The surface covered by the binder lay along one face of a long helix in a tail fiber assembly protein from Yersiniaceae and extended onto the loop at its C-terminus. It mixed aliphatic and aromatic side chains with polar and charged ones. The binder was a nanobody (VHH) of 115 residues. All structures and outcomes described here were predicted by a structural model and have not been verified by experiment.

Target sequence: MYQRALAGDYGVVSVCPDDGNYYEWDCSGWVLARTHAELEQEADEYKKANLLTLAAEAIAPLQDAVDLAIATDSEKELITAWKKYRVLLMKIDIAQSPDIIWPVVPE

Starting nanobody: QVQLQESGGGLVQAGGSLRLSCAVSGINEIILFWYWYRQAPGKQRELVAIIPYFRSALYADSAKGRFTISRDNTKNTVYLQMDNLKPEDTAVYYCNAFGPRGDYWGQGTQVTVSS

This is the structural model for those sequences.
Amino acid sequence: MYQRALAGDYGVVSVCPDDGNYYEWDCSGWVLARTHAELEQEADEYKKANLLTLAAEAIAPLQDAVDLAIATDSEKELITAWKKYRVLLMKIDIAQSPDIIWPVVPE
Amino acid sequence: QVQLQESGGGLVQAGGSLRLSCAVSGINEIILFWYWYRQAPGKQRELVAIIPYFRSALYADSAKGRFTISRDNTKNTVYLQMDNLKPEDTAVYYCNAFGPRGDYWGQGTQVTVSS
């Protein structure tokens, strides 16, 4: 909670709005910095990026095993599951945050 | 069955500190993301912080510079260090874990900051 006395009016009190959004003081008043929706969308973008990285790291050694014709049946099934998962992640529309349905991570 | 239990909440004066912990039991998978959320009475639940398994934490604007999320992967525990607490931080704090087999929520711990 920030207060500022204006020149010539020392009794004036400016109070940050309490509506669940984030505000900054810009020397003249409270200005909306970020909505709840924007913060939630940033968090979901971060999650999507991290899961895409996880998928790439999981696929690389499995792809090597397939390329060398030494993949087990289990590894072939797993690479297919990870590739499908990555496609589903890429199709996620972040604009639907926070109502995103995250695909199940392969195991 | 996977269960999450928050602890470390309580009553503290403004300017004080609290350290929240959330421990998971019944899990035998890696937790990919830990989250802390909070919800004050009559308000929307809001994200406080997120920490991936091997990546940097992300913080809400209200938490930056005052709160620190950390995780101990050997104990399957997440922490939230809350410093310079303000009455506006009064809320129920929830931990949330996301892993390959599911998305798990704790029951919440009350944090009350008096002026």

Residues are numbered sequentially along each chain, not by an antibody scheme. Each mutant was compared with the parent sequence, meaning the best design up to that point, and every substitution was in the binder.

## Mutant 1: Leu32Phe

Leu32, in CDR1, rested against the target's Leu54 and Val105. The binder bearing Leu32Phe was predicted to fall far short of the parent sequence, which was kept. No reliable binding arrangement emerged. A rigid ring may have fitted this aliphatic patch less well than leucine's smaller, branched side chain.

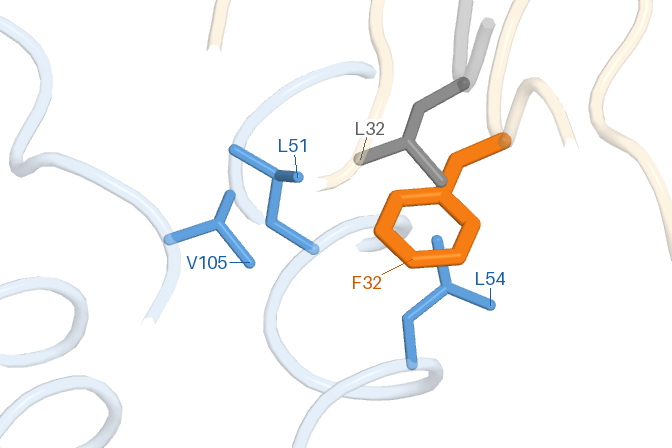
Leu32Phe beside the target's Leu51, Leu54 and Val105, with the old side chain gray, the new one orange and target residues blue. Here and below, any dashes link polar atoms that lie close in one sampled model; the text counts only contacts that most of the models share.

## Mutant 2: Phe33Leu + Ile50Ser + Phe98Tyr

Phe33 lay against the target's Lys47, Asn50 and Leu51, and Phe98, in CDR3, against its Lys47, Leu51 and Val105. Ile50 only grazed the target's Tyr46. This mutant's modelled grip was much looser, and it was set aside. Its placement was uncertain, and although each substitution made a hydrophobic residue smaller or more polar, none could be blamed individually.

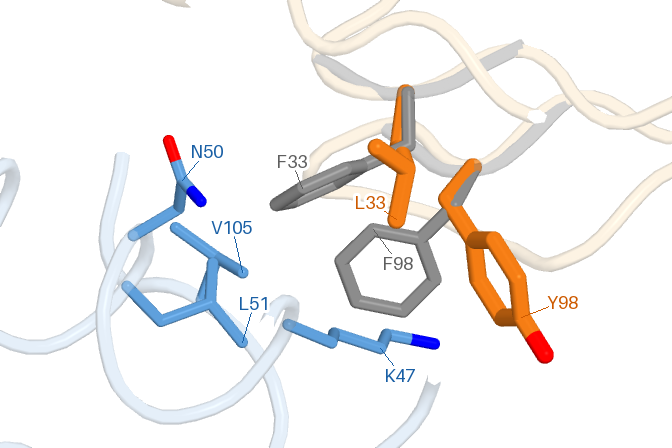
Phe33Leu and Phe98Tyr, overlaid on the parent's pose, with the target's Lys47, Asn50, Leu51 and Val105.

## Mutant 3: Arg55Asn + Leu58Glu + Arg101Gly

Arg55 and Arg101 formed salt bridges with the target's Glu57 and Glu107, respectively, while Leu58 covered its Glu42 and Tyr46. Carrying these substitutions, the binder was expected to attach far less firmly, so the parent stood. The model could not place it with confidence. Exchanging leucine's packing for a carboxylate while removing positive charge plausibly suited this acidic surface poorly.

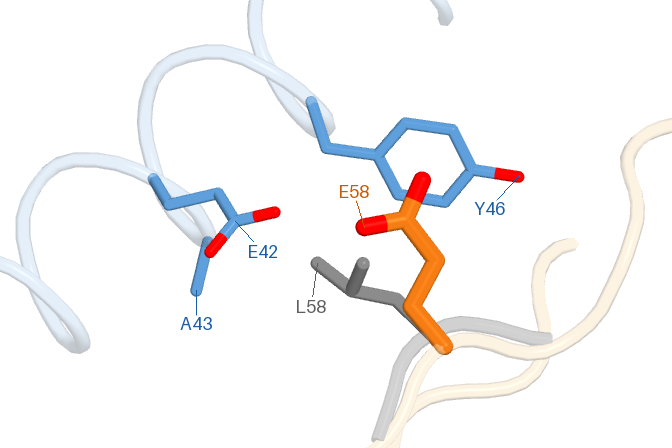
Leu58Glu, overlaid on the parent's pose, with the target's Glu42, Ala43 and Tyr46.

## Mutant 4: Phe33Tyr + Pro52Lys + Arg55Lys

Phe33 and Pro52 both contacted the target's Asn50, with Pro52 also against its Tyr46, and Arg55 paired with its Glu57. The combination counted as a heavy loss for predicted binding and was dropped. No dependable pose was found. The added hydroxyl or the long lysine at position 52 may have crowded the helix.

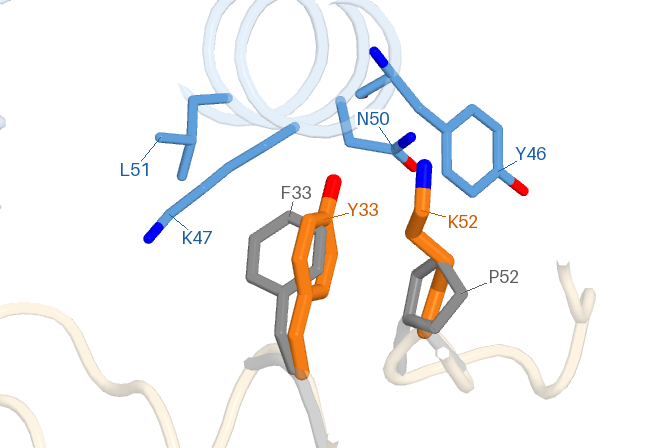
Phe33Tyr and Pro52Lys, overlaid on the parent's pose, with the target's Tyr46, Lys47, Asn50 and Leu51.

## Mutant 5: Ser56Tyr + Leu58Ile + Phe98Pro

Ser56 made a backbone hydrogen bond to the target's Tyr46, which Leu58 also touched, and Phe98 spanned the target's helix and terminal loop. The computed change in binding was a large decrease, and the parent remained. The complex was poorly defined. Proline at 98 removed an aromatic ring and constrained the backbone, a plausible cause that was not tested alone.

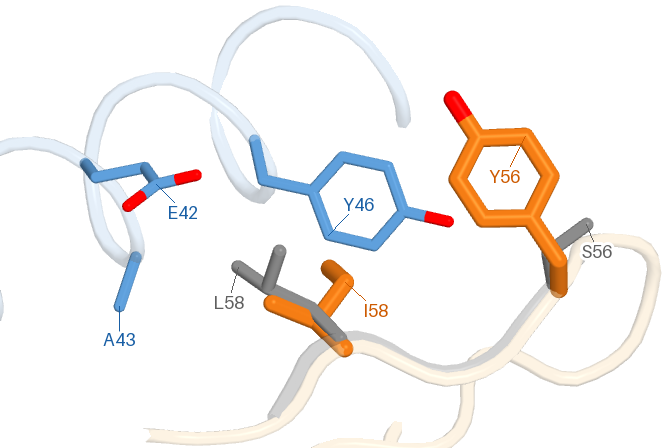
Leu58Ile and Ser56Tyr, overlaid on the parent's pose, with the target's Glu42, Ala43 and Tyr46.

## Mutant 6: Ser56Ala + Leu58Lys + Pro100Leu

Ser56 and Leu58 both engaged the target's Tyr46, and Pro100 sat on its Val105. The binder bearing these substitutions was predicted to perform far worse and was discarded. Its position on the target was unresolved. Losing leucine's packing or proline's hold on the shape of CDR3 could have been responsible.

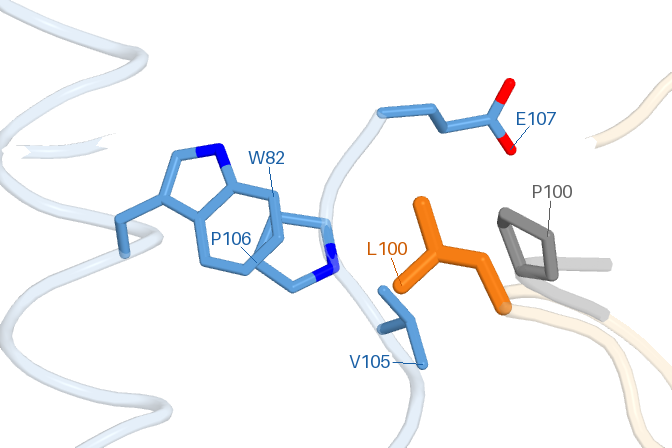
Pro100Leu, overlaid on the parent's pose, with the target's Trp82, Val105, Pro106 and Glu107.

## Mutant 7: Glu29Ser + Pro52Asn + Ala57Pro

Glu29 and Ala57 had no persistent contact with the target, whereas Pro52 leaned on its Tyr46 and Asn50. This mutant's modelled grip was much tighter, and it became the parent sequence.

Asn52 made a backbone hydrogen bond to the target's Tyr46 and both packed against and hydrogen-bonded to its Asn50. Ser29 brushed the target's Glu107 and Pro57 its Tyr46. Phe33 gained packing on that tyrosine, while Arg55 lost its salt bridge. The new hydrogen bonds offered the most direct explanation, but removing a negative charge or stiffening CDR2 may also have helped.

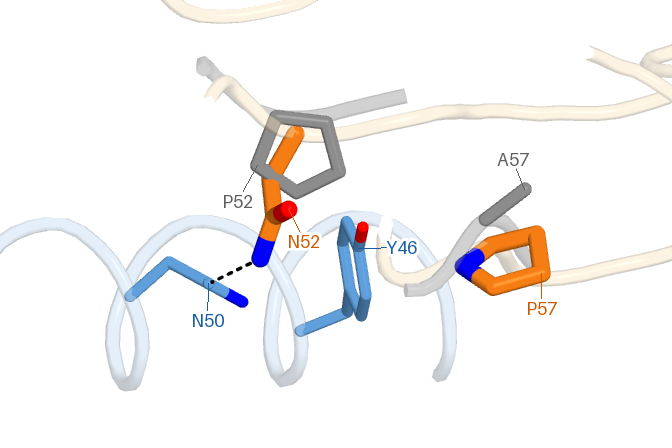
Pro52Asn and Ala57Pro with the target's Tyr46 and Asn50.

## Mutant 8: Phe54Lys

Phe54, in CDR2, made only glancing contact with the target's Glu57. Carrying Phe54Lys, the binder was expected to attach more firmly, and this became the parent. Lys54 formed a salt bridge with that glutamate, while Asn52 gained packing on the target's Tyr46 and Tyr53 on its Leu54. The amine probably complemented a carboxylate to which the phenyl ring had offered little.

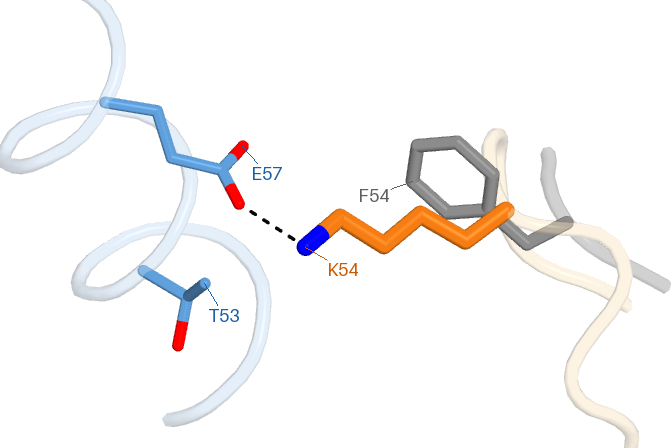
Phe54Lys with the target's Thr53 and Glu57.

## Mutant 9: Ile30Arg + Ser56Asn + Phe98Trp

Ile30 had no lasting target contact, and Ser56 retained its backbone hydrogen bond to the target's Tyr46. Phe98 by now touched the target's Lys47, Leu51, Trp102 and Val105. The combination counted as a gain for predicted binding and was adopted as the parent.

Trp98 and Asn56 kept their predecessors' partners, and Arg30 just reached the target's Leu54. The larger indole may have filled the space between helix and loop more fully, but the contacts changed too little to assign credit.

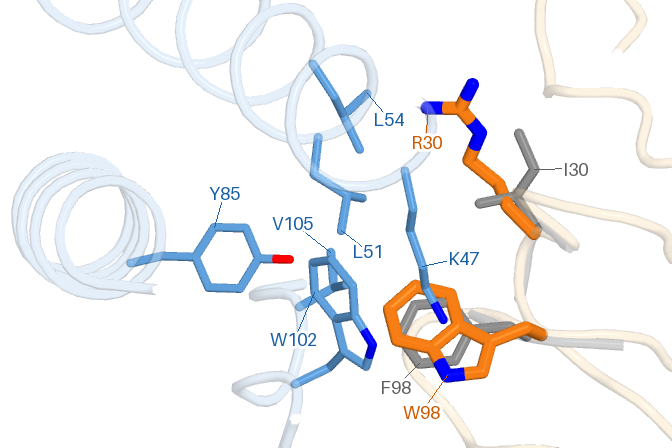
Phe98Trp and Ile30Arg with the target's Lys47, Leu51, Leu54, Tyr85, Trp102 and Val105.

## Mutant 10: Phe33Gln

Phe33 lay across the target's Tyr46, Lys47, Asn50 and Leu51. Computed binding decreased sharply with Phe33Gln, and the parent was retained. Gln33 hydrogen-bonded to the target's Asn50, but the binder shifted and Trp98 came away from the target's Trp102. A polar link apparently could not replace the broad nonpolar face that seated the nanobody on the helix.

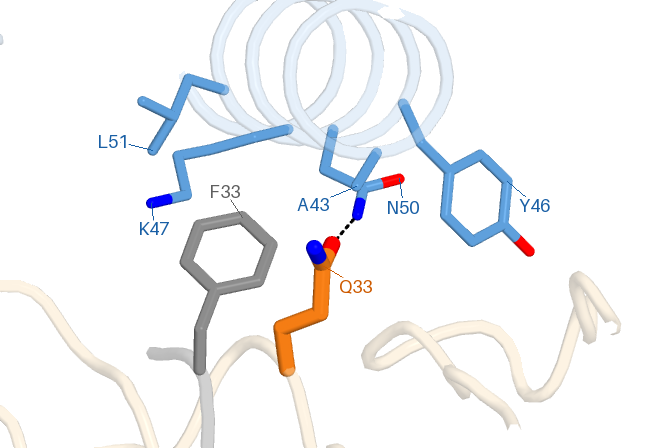
Phe33Gln with the target's Ala43, Tyr46, Lys47, Asn50 and Leu51.

## Mutant 11: Arg30Glu + Arg55Asn + Asn56Gly

Arg30 skimmed the target's Leu54, Arg55 had no stable partner, and Asn56 made a backbone hydrogen bond to the target's Tyr46. The binder bearing these substitutions was predicted to underperform the parent and was not kept.

Gly56 preserved the backbone bond, Asn52 added a hydrogen bond to the same tyrosine, and neither Glu30 nor Asn55 engaged the target. These contacts did not explain the decline. A more negative charge near an acidic target, or a more flexible CDR2, may have contributed.

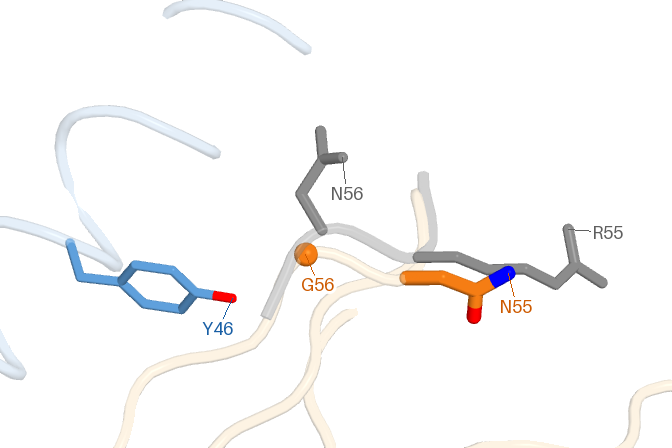
Asn56Gly and Arg55Asn with the target's Tyr46.

## Mutant 12: Tyr35Ser + Leu58Gly + Pro100Thr

Tyr35 hydrogen-bonded to the target's Lys47, Leu58 covered its Glu42, Ala43 and Tyr46, and Pro100 met its Val105 and Glu107. This mutant's modelled grip was far looser, and it was rejected. Ser35 and Gly58 no longer held the target, Thr100 kept only the valine, and the binder's framework Leu47 lost the target's Leu39. The shortened side chains probably left gaps along the helix.

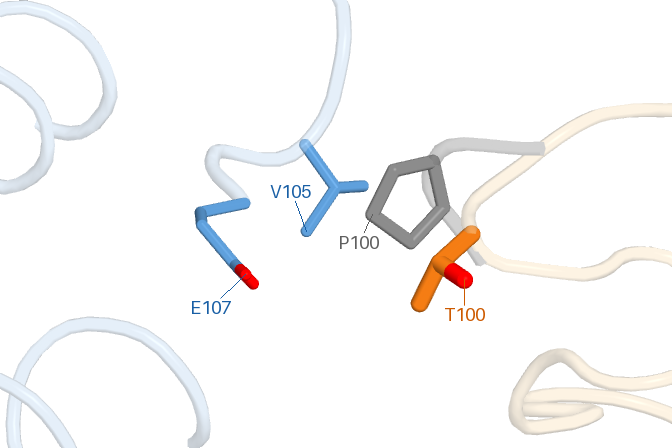
Pro100Thr with the target's Val105 and Glu107.

## Mutant 13: Phe33His

The ring of Phe33 covered the target's helix from Tyr46 to Leu51. Carrying Phe33His, the binder was expected to attach much less firmly, so the parent stood. No trustworthy pose was obtained. Since histidine is also flat and aromatic, the site seemed to need phenylalanine's size and nonpolar character as well as a ring.

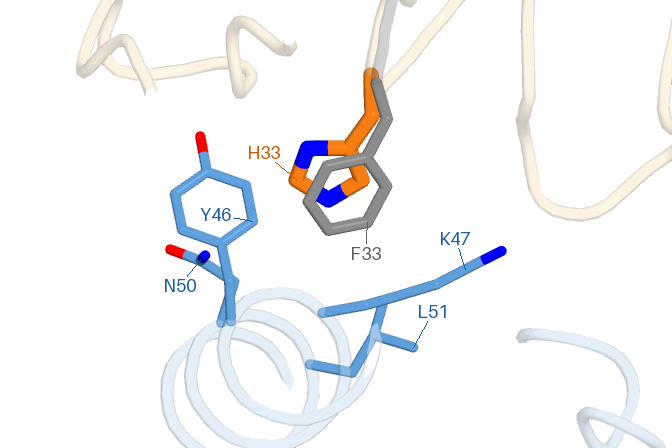
Phe33His, overlaid on the parent's pose, with the target's Tyr46, Lys47, Asn50 and Leu51.

## Mutant 14: Arg30Gln + Asn52Asp + Arg101Asn

Arg30 lightly touched the target's Leu54, Asn52 hydrogen-bonded to its Tyr46 and Asn50, and Arg101 paired with its Glu107. The combination counted as a loss for predicted binding and was dropped.

Asp52 kept the packing and backbone bond but lost the hydrogen bond to the target's Asn50, perhaps because a carboxylate lacks the amide's donor. Asn101 merely grazed the glutamate, and Gln30 made no regular contact. The lost polar interactions and the more negative charge could each have mattered.

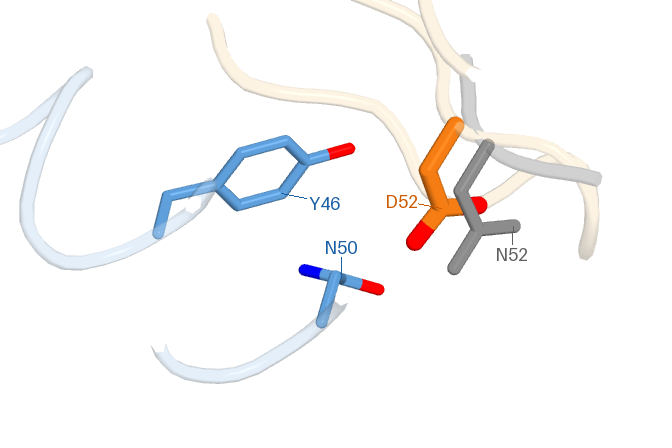
Asn52Asp with the target's Tyr46 and Asn50.

## Mutant 15: Tyr53Trp

Tyr53 packed against the target's Leu54 and hydrogen-bonded to its backbone. Computed binding was essentially unchanged by Tyr53Trp, and the parent was kept. Trp53 lacked the hydrogen bond but lay against both Asn50 and Leu54 of the target, so broader packing may have offset the loss.

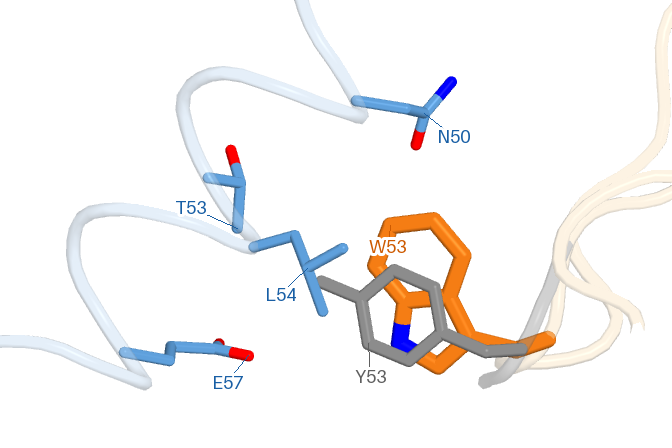
Tyr53Trp with the target's Asn50, Thr53, Leu54 and Glu57.

## Mutant 16: Ile51Asp

Ile51 had only marginal contact with the target's Tyr46. The binder bearing Ile51Asp was predicted to fare far worse and was discarded.

Asp51 did not engage the target. Phe33 and Ile50 lost their packing on the target's Tyr46, and Gln44 on its His36, although Lys54 gained packing on its Glu57 and Arg55 packed against and hydrogen-bonded to its Asn50. This isoleucine usually points into a nanobody's core, so a charge there probably distorted CDR2 and its neighbors.

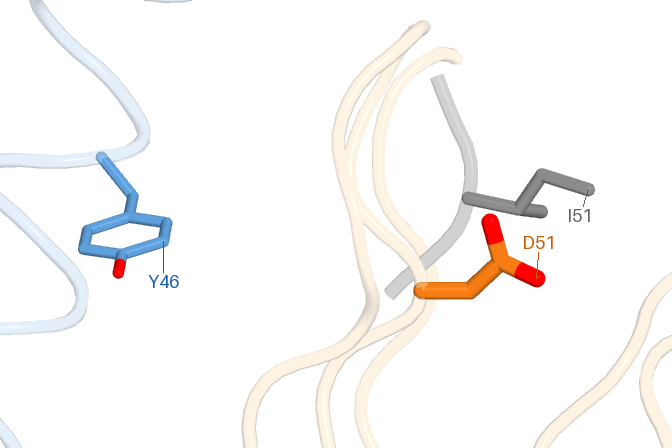
Ile51Asp with the target's Tyr46.

## Mutant 17: Ser29Leu + Arg30Gly + Tyr53Phe

Ser29 and Arg30 lay at the fringe, near the target's Glu107 and Leu54, while Tyr53 packed on that leucine and bonded to its backbone. This mutant's modelled grip was much looser, and the parent remained. The model settled on no convincing pose. Phenylalanine lacked both tyrosine's hydroxyl and tryptophan's extra surface, but the CDR1 substitutions could equally have been responsible.

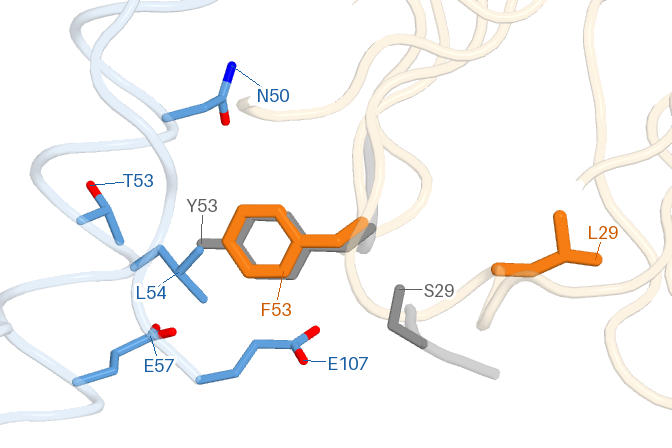
Tyr53Phe and Ser29Leu, overlaid on the parent's pose, with the target's Asn50, Thr53, Leu54, Glu57 and Glu107.

## The resulting design

The best design was mutant 9, which carried Glu29Ser + Ile30Arg + Pro52Asn + Phe54Lys + Ser56Asn + Ala57Pro + Phe98Trp. It was predicted to bind far better than the starting nanobody, with a confidently modelled interface.

Final nanobody: QVQLQESGGGLVQAGGSLRLSCAVSGINSRILFWYWYRQAPGKQRELVAIINYKRNPLYADSAKGRFTISRDNTKNTVYLQMDNLKPEDTAVYYCNAWGPRGDYWGQGTQVTVSS

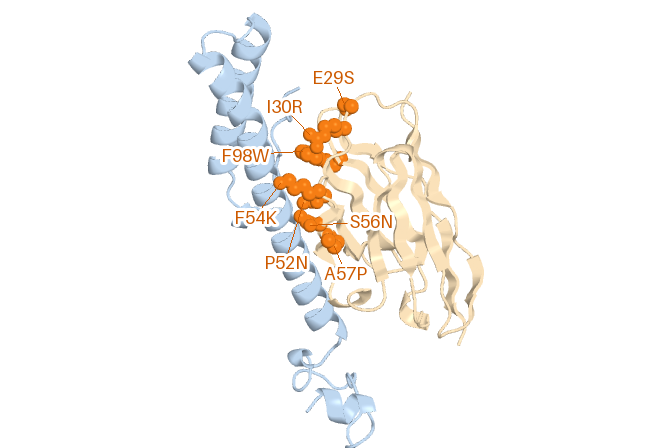
The final complex, with the target pale blue, the binder pale orange and the side chains that differ from the start as orange spheres.

The predictions favored a nonpolar center on the binder: Phe33 across the target's Tyr46, Lys47, Asn50 and Leu51, Leu32 against its Leu54 and Val105, and a large aromatic at 98 reaching from its helix to Trp102 and Val105. Leu58 and Pro100 extended this packing, though they were only ever changed alongside other residues.

Around that center, the favored binder supplied polar partners: Asn52 for the target's Tyr46 and Asn50, Tyr35 for its Lys47, Lys54 for its Glu57 and Arg101 for its Glu107. Of these, only the lysine was tested alone. Binder position 53 accepted tyrosine or tryptophan about equally.

The predictions argued most clearly against a polar residue at binder position 33, phenylalanine at 32 and aspartate at 51. Combinations that shortened the side chains lining the helix, or removed arginines while adding acids, were also disfavored.